Substitutions in an antibody Fv against ribosomal protein bS6

The target is small ribosomal subunit protein bS6 from Chloroflexota: MREYELTYIVRPDIDDEAVATVASRVEQTITANGGRVLKSTSWGKRRLAYPIRRYNEGTYILLRAEMADRAIREVERQLKLSEDVIRHLLVRVEEPEAAEAAVPPEPPAQPEAPAE

The starting Fv, numbered sequentially along each chain: VH: EVKLHQSGAELVNPGASVKISCKAPGYLLNHPKVEWVKQRPGHGLEWIGEIDHKRGITNYNEKFKDKATFTADTSSNTAYMQLSSLTSDDSAVYYCAKGLYGYWGQGTTVTVSS VL: DIELTQSPSSMYASLGERVTITCKASQDIDNDLNWFQQKPGKSPKTLIYHADFLNDGVPSRFSGSGSGQDYSLIISSLEFEDMGIYYCLQDLGEVDTFGGGTKLELK

Co-folded model of the target and the binder:
């Protein structure tokens, strides 16, 4: 079992209770599959580097957890199927101490403009 | 194999309106978003828009903004699309979908008489 | 709108052949690409979502790959039931758009 940092972005047009429900489901998926949540922090709404499905902002949630392969697969599936999560990034923490000081992932890079 | 259930085929006059229903099984209530897709004979697929009926949020393709109106009845787990001011260009098969979950309706053929 | 260009527009293939269908986006769509199959007179079926995630109940001979602007649907060993029209869809933009479709026919 290894330590991971999960960043996910929740659509901005749902209320705080719905955001909390999304976060609770992610944590439940981790614990139900033998993982352990170390920390979960909301960074609040932030402007996206580019619009995603008409959203110009999203609510960033940073989560640290210990997970094995099963929990990783189920979390990835959950986030990819979620109607409320715009993006996610899961990275393995190589130095747990350094991960606490790590800069949060940036919003997705601006896509190239459509060609005419 | 569970699918969304759409209302039957419609034959209508130009300038009229039609309302297509899309009923989902009750176990899909946690997935409130319904998408609508148009397919003209011999043409590909075209996205009309979506409705999140739990949150009351709609998103329309600008091309259809003045053509289509989405509503829903959460008590019957049914989404609706109304097409207004029908012309021959509106003759098509219309699908409802929960595409990421692989659920599609059987299609509703709308024919606008000449 | 983000345009998707599918290639080829139609093709013939033999049973057991490896088939590759491509979808090129007019801009980077960050793996927000989905694949559908439609048989004559039937509604579309979702094969792959998010570029490379196989939908439940879809045979393992189907796979997706790609990133950025360039994506592919792969059928490792073609079966008779795989005949039909294949569409890609991007859902990064404000408006979802479909590719033009690829008709797959038995040789």
């Amino acid at each position: 079992m290894r330590e991971y940092e999960l960043t996910y972005i929740v659509r901005p047009d749902i209320d705080d209770e719905a955001v909390a429900t999304v976060a609770s489901r992610v944590e439940q998926t981790i614990t139900a599959n033998g993982g352990r949540v170390l920390k979960s922090t909301s960074w609040g709404k932030r402007r996206l580097a580019y619009p995603i499905r008409r959203y110009n902002e999203g609510t960033y949630i940073l989560l640290r957890a210990e997970m094995a392969d099963r929990a990783i697969r189920e979390v990835e599936r959950q986030l990819k199927l979620s109607e409320d999560v715009i993006r996610h990034l899961l990275v393995r923490v190589e130095e747990p101490e350094a991960a606490e000081a790590a800069v949060p992932p940036e919003p997705p890079a601006q896509p190239e403009a459509p060609a005419e | 194999e569970v699918k969304l259930h759409q209302s039957g085929a419609e034959l209508v006059n130009p300038g009229a309106s039609v309302k297509i229903s899309c009923k989902a099984p009750g176990y899909l209530l946690n997935h409130p978003k319904v998408e609508w897709v148009k397919q003209r004979p011999g043409h590909g697929l075209e996205w009309i828009g979506e409705i999140d009926h739990k949150r009351g949020i709609t998103n329309y393709n600008e091309k259809f903004k003045d053509k289509a109106t989405f509503t829903a009845d959460t008590s019957s787990n049914t989404a609706y699309m109304q097409l207004s001011s029908l012309t021959s260009d509106d003759s098509a098969v219309y699908y409802c979908a929960k595409g990421l979950y692989g659920y599609w309706g059987q299609g509703t053929t709308v024919t606008v008489s000449s | 709108d983000i345009e998707l260009t599918q290639s080829p527009s139609s093709m013939y293939a033999s049973l057991g052949e490896r088939v590759t269908i491509t979808c090129k986006a007019s801009q980077d769509i960050d793996n927000d690409l989905n694949w559908f199959q439609q048989k004559p007179g039937k509604s579309p079926k979702t094969l792959i979502y998010h570029a490379d995630f196989l939908n439940d109940g879809v045979p393992s001979r189907f796979s997706g790959s790609g990133s950025g602007q360039d994506y592919s649907l792969i059928i490792s060993s073609l079966e008779f039931e795989d005949m039909g029209i294949y569409y890609c869809l991007q859902d990064l933009g404000e408006v979802d758009t479909f590719g033009g479709g690829t008709k797959l026919e038995l040789k």

All structures here are models, so every effect on binding is a prediction rather than a measurement.

1. How does heavy-chain His31Tyr/light-chain Glu94Leu alter recognition of the target? Prediction: recognition worsens sharply against the reference, the best design so far and here the starting one. His31 grazes target Glu83, while Glu94 rests against target Arg54. Leucine removes a negative charge beside that arginine, which may hurt, but the variant cannot be placed reliably and is dropped.

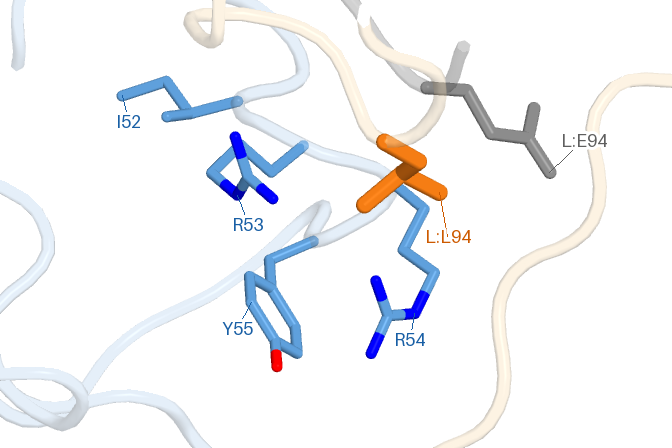
Light-chain Glu94Leu overlaid on the reference pose near target Arg53 and Arg54, with the old side chain gray, the new one orange and target residues blue. In every panel, a dashed line is a polar contact in that particular model; the text counts only contacts that most of the models share.

2. Does heavy-chain Lys33Asn/light-chain Gly93Asp leave binding unchanged? Prediction: no, it falls steeply, and the reference stays. Lys33 lies against target Glu83, though close to the like-charged target Arg53, which Gly93 brushes. Removing a positive charge and adding a negative one looks attractive near an arginine, yet no dependable pose emerges. Lost packing on Glu83 may outweigh any relief.

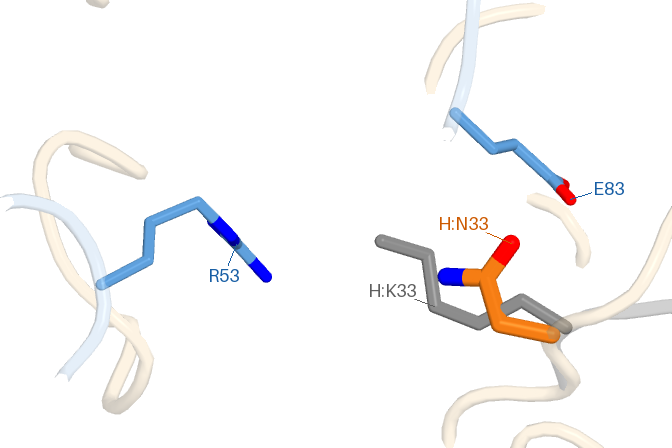
Heavy-chain Lys33Asn overlaid on the reference pose, with target Arg53 and Glu83.

3. Does light-chain Tyr49Phe/Gly93Ala make the Fv bind better? Prediction: no, it binds far worse and is set aside. Framework Tyr49 leans on target Leu81, and Gly93 sits in CDR-L3 at the edge of target Arg53. Losing a hydroxyl and adding a methyl are small changes, and the old contacts do not explain why the pose becomes uncertain.

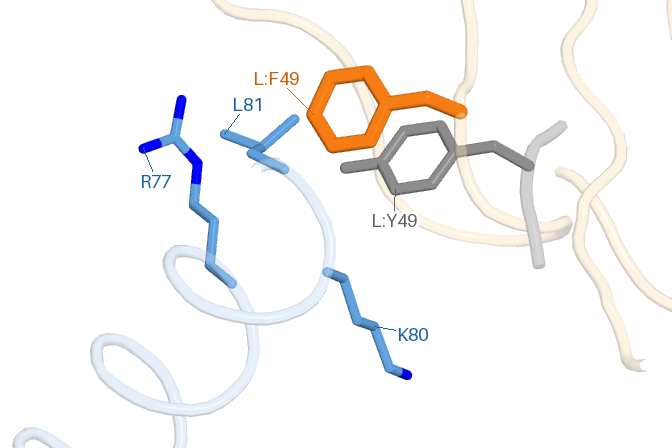
Light-chain Tyr49Phe with target Arg77, Lys80 and Leu81.

4. How does heavy-chain Lys33Gly/Ile57Arg change affinity? Prediction: it probably lowers it greatly, so the reference holds. Glycine removes the side chain that meets target Glu83. In CDR-H2, Ile57 lies against target Asp13, where arginine could in principle form a salt bridge, but the model gives no trustworthy arrangement to support that idea.

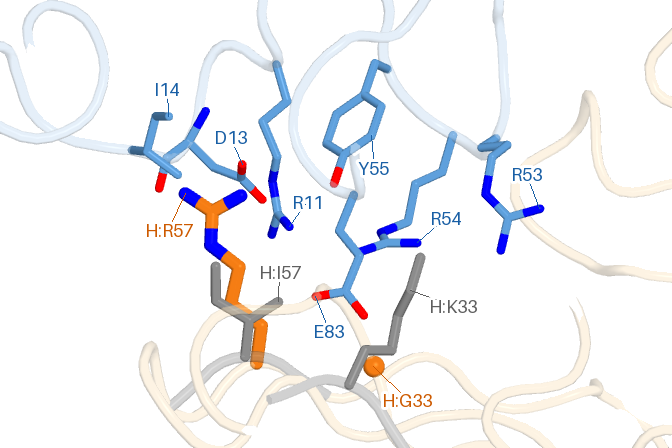
Heavy-chain Lys33Gly/Ile57Arg overlaid on the reference pose, with target residues including Asp13, Arg53 and Glu83.

5. Can light-chain Phe53Leu/Asp56Ser out-bind the reference? Prediction: no, it falls far short and is discarded. In CDR-L2, Phe53 covers target Lys80 and Asp56 forms a salt bridge with target Arg77. The variant gives up both a flat ring and a complementary charge, and either loss could explain its failure to dock convincingly.

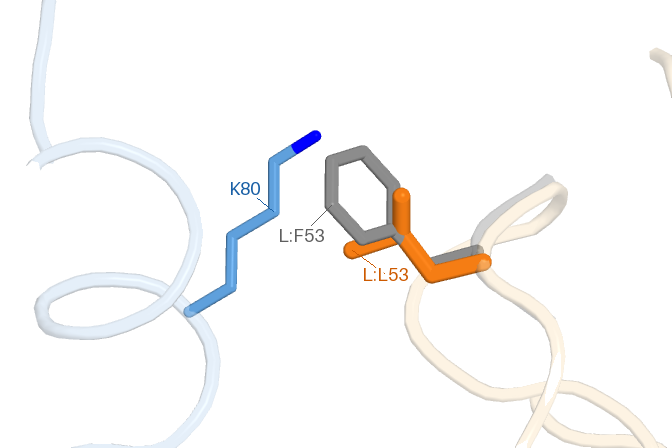
Light-chain Phe53Leu overlaid on the reference pose beside target Lys80.

6. Does heavy-chain Lys33Arg/light-chain Leu92Asp improve binding? Prediction: no, it makes binding much worse, and neither is kept. Leu92 sits against target Ile52 and shares a backbone hydrogen bond with target Arg53. Aspartate is a poor partner for isoleucine, while Arg33 keeps a positive charge near Arg53 and adds bulk. With the pose unresolved, both remain suspects.

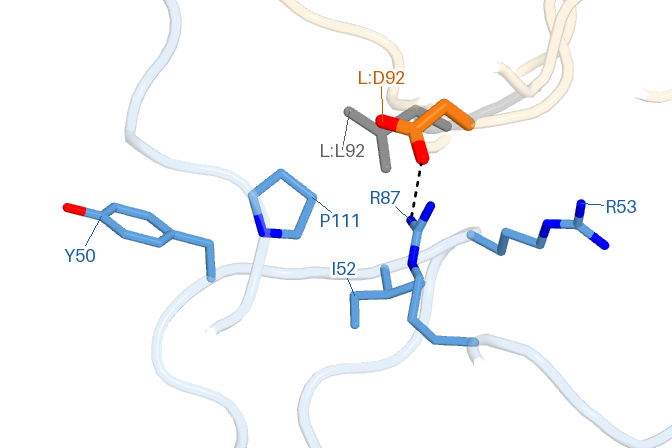
Light-chain Leu92Asp with target Tyr50, Ile52 and Arg53.

7. How does heavy-chain Glu50Lys/Ile57Met alter recognition? Prediction: it deteriorates badly, and the reference stands. Glu50 forms salt bridges with target Arg53 and Arg54, so lysine would turn attraction into repulsion. That seems the likelier cause, although methionine also replaces the isoleucine touching target Asp13, and no reliable complex shows what either does.

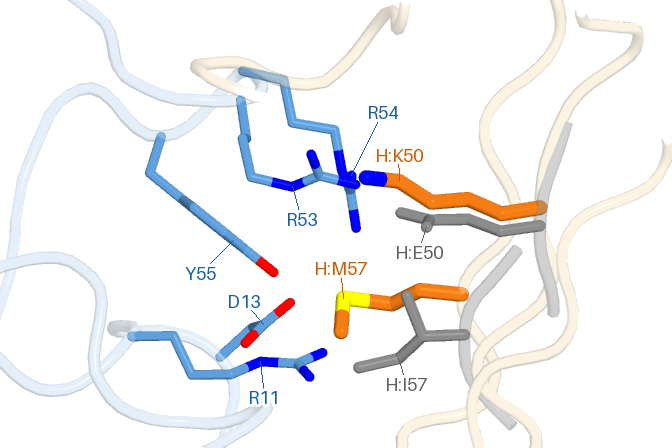
Heavy-chain Glu50Lys/Ile57Met overlaid on the reference pose, with target Asp13, Arg53 and Arg54.

8. Does light-chain Tyr49His/Leu92Met leave binding unchanged? Prediction: no, it drops a long way, and the variant is abandoned. The original residues meet the target's hydrophobic Leu81 and Ile52, respectively. Histidine is smaller and more polar than tyrosine, and methionine is more flexible than leucine, so a looser fit may explain the ill-defined pose.

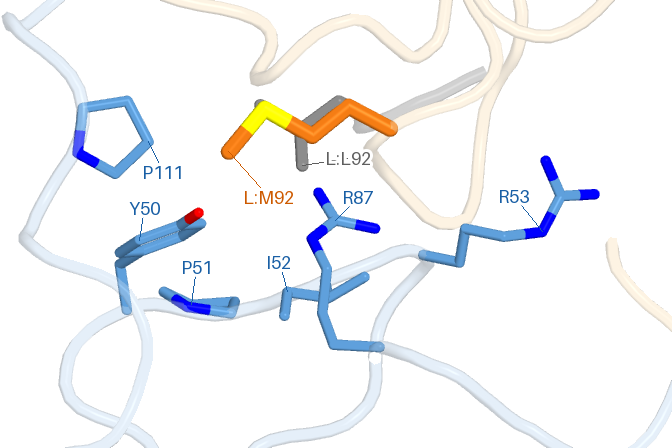
Light-chain Leu92Met overlaid on the reference pose, with target Tyr50, Ile52 and Arg53.

9. Does heavy-chain Arg55Lys/Leu100Met make the Fv bind better? Prediction: no, it binds far worse, leaving the reference in place. Arg55 lies along target Ile14 and pairs with target Asp84, despite the nearby positive target Arg11. Leu100, in CDR-H3, only skims target Leu81. Both substitutions are conservative, and these contacts offer no clear reason why the model loses its docking position.

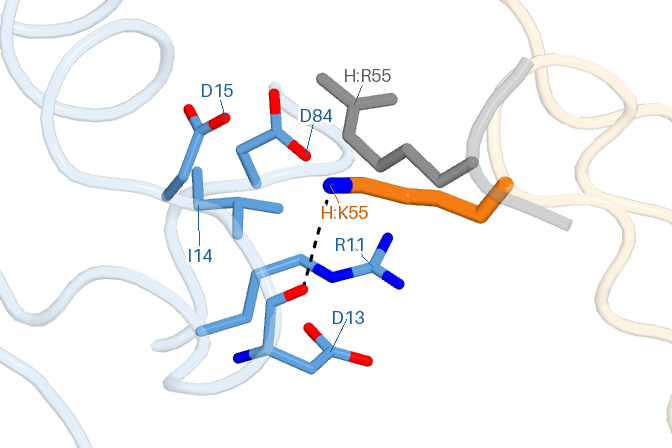
Heavy-chain Arg55Lys with target Arg11, Ile14 and Asp84.

10. How does light-chain Asp28Ala/Gly93Phe change affinity? Prediction: it probably lowers it sharply, and neither is retained. Asp28, in CDR-L1, touches Pro111 in the target's tail, and alanine shortens its reach. Phenylalanine puts a large ring where glycine had no side chain, perhaps straining the loop beside target Arg53, though the placement is too uncertain to tell.

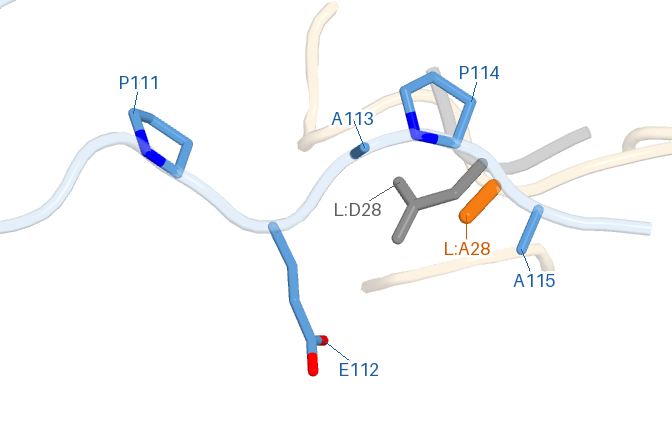
Light-chain Asp28Ala beside target Pro111 through Ala115.

11. Can light-chain Tyr49Asp/Gly93Tyr out-bind the reference? Prediction: no, it trails far behind and is dropped. Aspartate replaces the ring against target Leu81 with a charge, and tyrosine again takes away the glycine near target Arg53. No credible pose results. Both positions look sensitive, although neither has been changed alone.

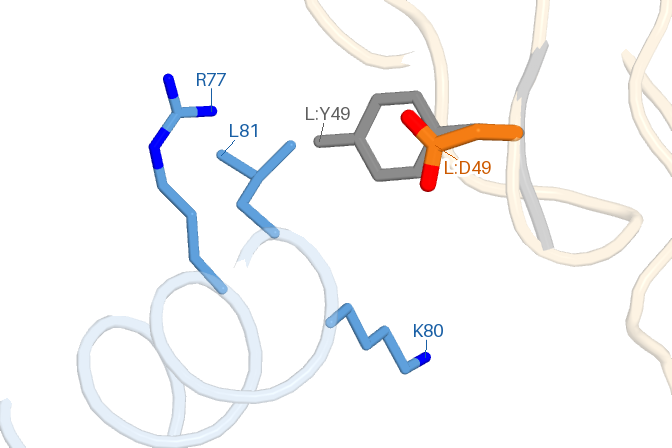
Light-chain Tyr49Asp overlaid on the reference pose, with target Arg77, Lys80 and Leu81.

12. Does heavy-chain Asn30Gln/Arg55His improve binding? Prediction: yes, and this becomes the reference. Position 30, in CDR-H1, has no lasting target contact with either residue. His55 keeps the packing on target Ile14 while shedding both the salt bridge to target Asp84 and the like-charge encounter with target Arg11. Relief of repulsion may help, but the contribution of Gln30 cannot be separated.

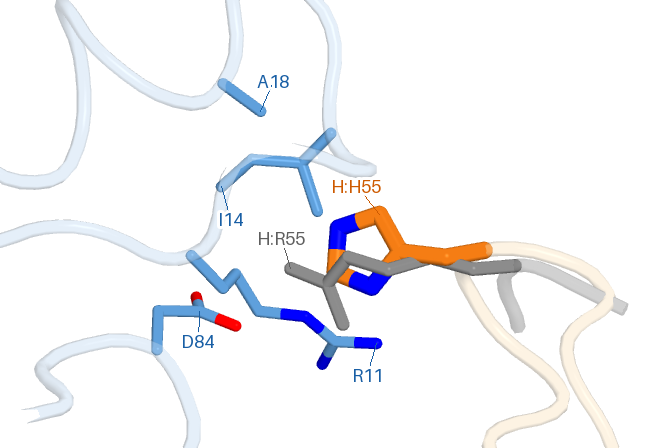
Heavy-chain Arg55His with target Arg11, Ile14 and Asp84.

13. How does heavy-chain His55Arg/light-chain Asp91Phe alter recognition? Prediction: recognition improves, and both are carried forward. Arg55 regains its former contacts, including target Asp84 and the nearness to Arg11, so histidine is not required for a gain. Phe91, in CDR-L3, keeps the backbone hydrogen bond to target Arg53 but trades a salt bridge for packing, plausibly because an aromatic face suits arginine. Meanwhile, heavy-chain Leu100 settles against target Leu81, and heavy-chain Tyr101 lets go of Leu81 and Glu83.

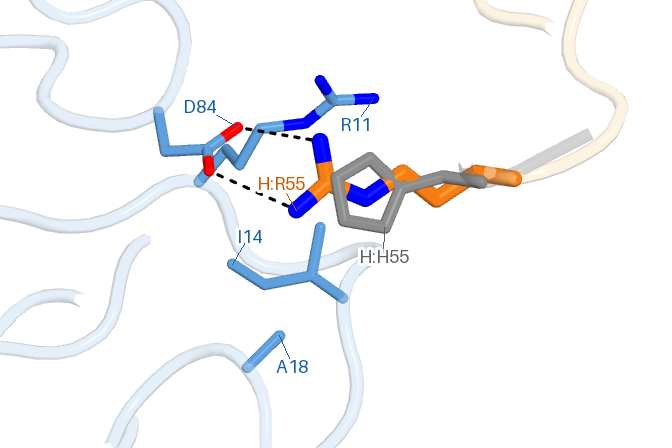
Heavy-chain His55Arg with target Arg11, Ile14 and Asp84.

14. Does light-chain Gly93Val/Glu94Ser leave binding unchanged? Prediction: no, it declines steeply, and the reference stays. Val93 loses glycine's faint contact with target Arg53, and Ser94 hardly reaches target Arg54, on which glutamate rested. Heavy-chain Ile57 also leaves target Asp13. The short, neutral serine may hold Arg54 poorly, or valine may distort the loop.

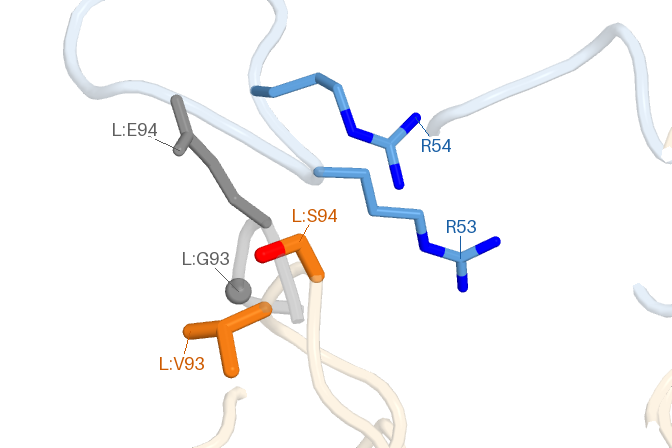
Light-chain Gly93Val/Glu94Ser with target Arg53 and Arg54.

15. Does heavy-chain Gln30Thr/Pro32Ser make the Fv bind better? Prediction: yes, binding goes up, giving a new reference. Gln30 brushes target Arg25, while Thr30 brushes both Arg25 and target Glu83. Pro32 only grazes Glu83, but Ser32 hydrogen-bonds to it through backbone and side chain, and heavy-chain Lys33 now packs there too. Serine supplies the NH and hydroxyl that proline lacks, a likely source of the gain, though Thr30 may contribute.

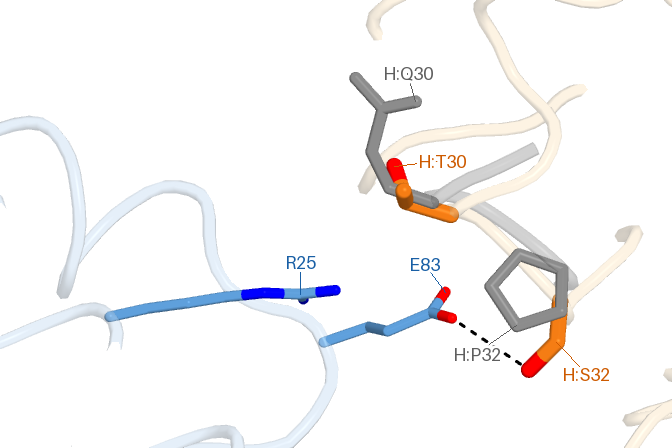
Heavy-chain Gln30Thr/Pro32Ser with target Arg25 and Glu83.

16. How does heavy-chain Ser32Pro/Asp52Asn change affinity? Prediction: it probably lowers it greatly, and neither is kept. Restoring proline erases this position's hydrogen bonds to target Glu83. Neutral Asn52 only skims target Arg11 and Glu83, whereas Asp52 forms a salt bridge with Arg11. Heavy-chain Ile57 also slips off target Asp13. Both polar losses probably matter, in unknown proportion.

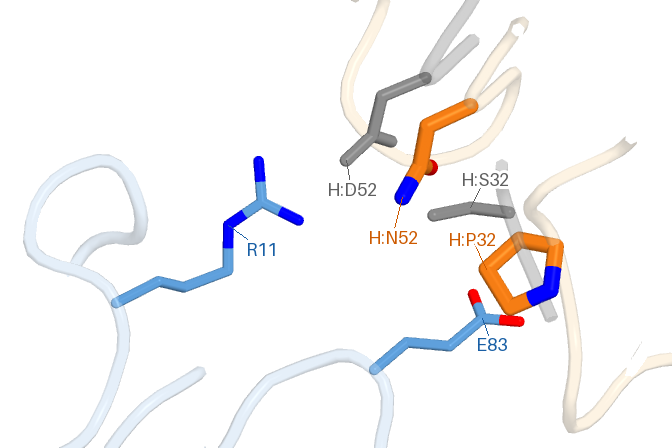
Heavy-chain Ser32Pro/Asp52Asn with target Arg11 and Glu83.

17. Can heavy-chain Ser32Leu/light-chain Asp56Phe out-bind the reference? Prediction: no, it falls well short and is set aside. Neither hydrophobic replacement holds on to the target, so Ser32's hydrogen bonds to target Glu83 and Asp56's salt bridge to target Arg77 disappear. Glu83 also loses the backbone of heavy-chain Lys33. It gains a salt bridge with heavy-chain Lys98 and a backbone hydrogen bond from Gly99, which apparently do not compensate.

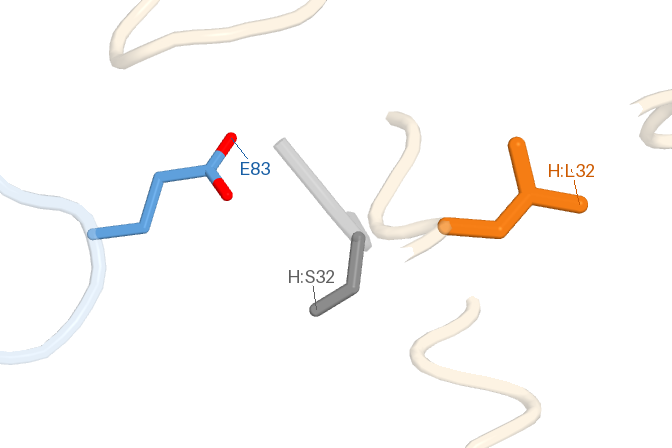
Heavy-chain Ser32Leu beside target Glu83.

18. Does heavy-chain Ser32Asn/Lys33Ala improve binding? Prediction: no, it makes binding worse, though less drastically, and the reference holds. Asn32 preserves serine's hydrogen bonding to target Glu83, and Ala33 keeps its own backbone bond. Alanine escapes the like charges of target Arg11 and Arg54 but gives up lysine's packing on Glu83. That suggests lysine is worth the repulsion, although asparagine may also fit less well.

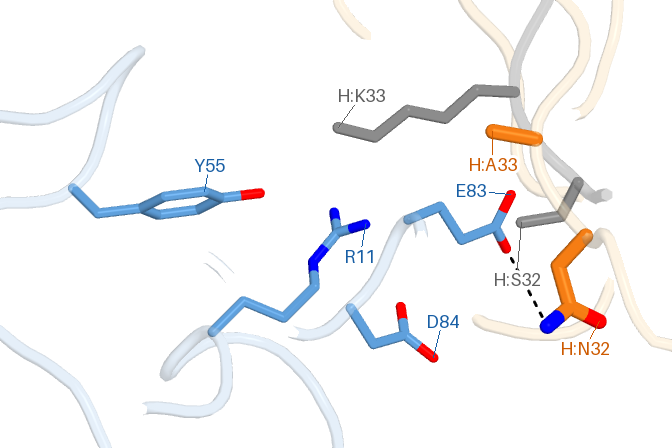
Heavy-chain Ser32Asn/Lys33Ala with target Arg11, Tyr55, Glu83 and Asp84.

The best design overall is variant 15, which differs from the start by heavy-chain Asn30Thr/Pro32Ser and light-chain Asp91Phe. It has a confidently modeled interface and is predicted to bind far better than the starting Fv.

Its sequence is: VH: EVKLHQSGAELVNPGASVKISCKAPGYLLTHSKVEWVKQRPGHGLEWIGEIDHKRGITNYNEKFKDKATFTADTSSNTAYMQLSSLTSDDSAVYYCAKGLYGYWGQGTTVTVSS VL: DIELTQSPSSMYASLGERVTITCKASQDIDNDLNWFQQKPGKSPKTLIYHADFLNDGVPSRFSGSGSGQDYSLIISSLEFEDMGIYYCLQFLGEVDTFGGGTKLELK

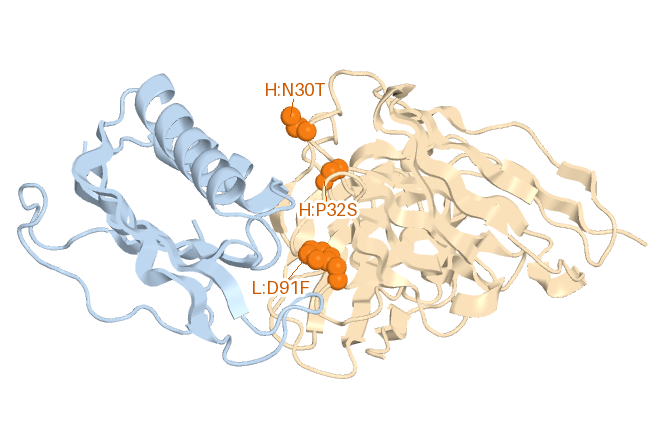
The whole final complex, with the target pale blue, the binder pale orange and side chains that differ from the start as orange spheres.

What does this target want from a binder? The predictions favor acidic side chains facing its arginines: heavy-chain Glu50 for target Arg54, heavy-chain Asp52 for Arg11, light-chain Asp56 for Arg77, and light-chain Asp30 and Asp32 for Arg87. They also favor hydrogen-bond donors around target Glu83, with a small polar residue at heavy-chain 32 and lysine at 33. Heavy-chain Arg55 meets target Ile14 and Asp84, although histidine also appears in an improved variant.

Among these polar contacts, the models favor close packing: light-chain Tyr49 on target Leu81, His50 and Phe53 on Lys80, Leu92 on Tyr50 and Ile52, and Glu94 on Arg54, along with heavy-chain Ile57 on target Asp13. Light-chain Phe91 arrives with a predicted gain, though its hold on target Arg53 is not among the final model's firm contacts.

The predictions argue against neutralizing or reversing the acids that face target Arg11, Arg54 and Arg77, putting proline or leucine at heavy-chain 32, and replacing heavy-chain Lys33 or light-chain Tyr49, Leu92 or Gly93. Because every variant changes two positions, these preferences remain inferences about the individual residues.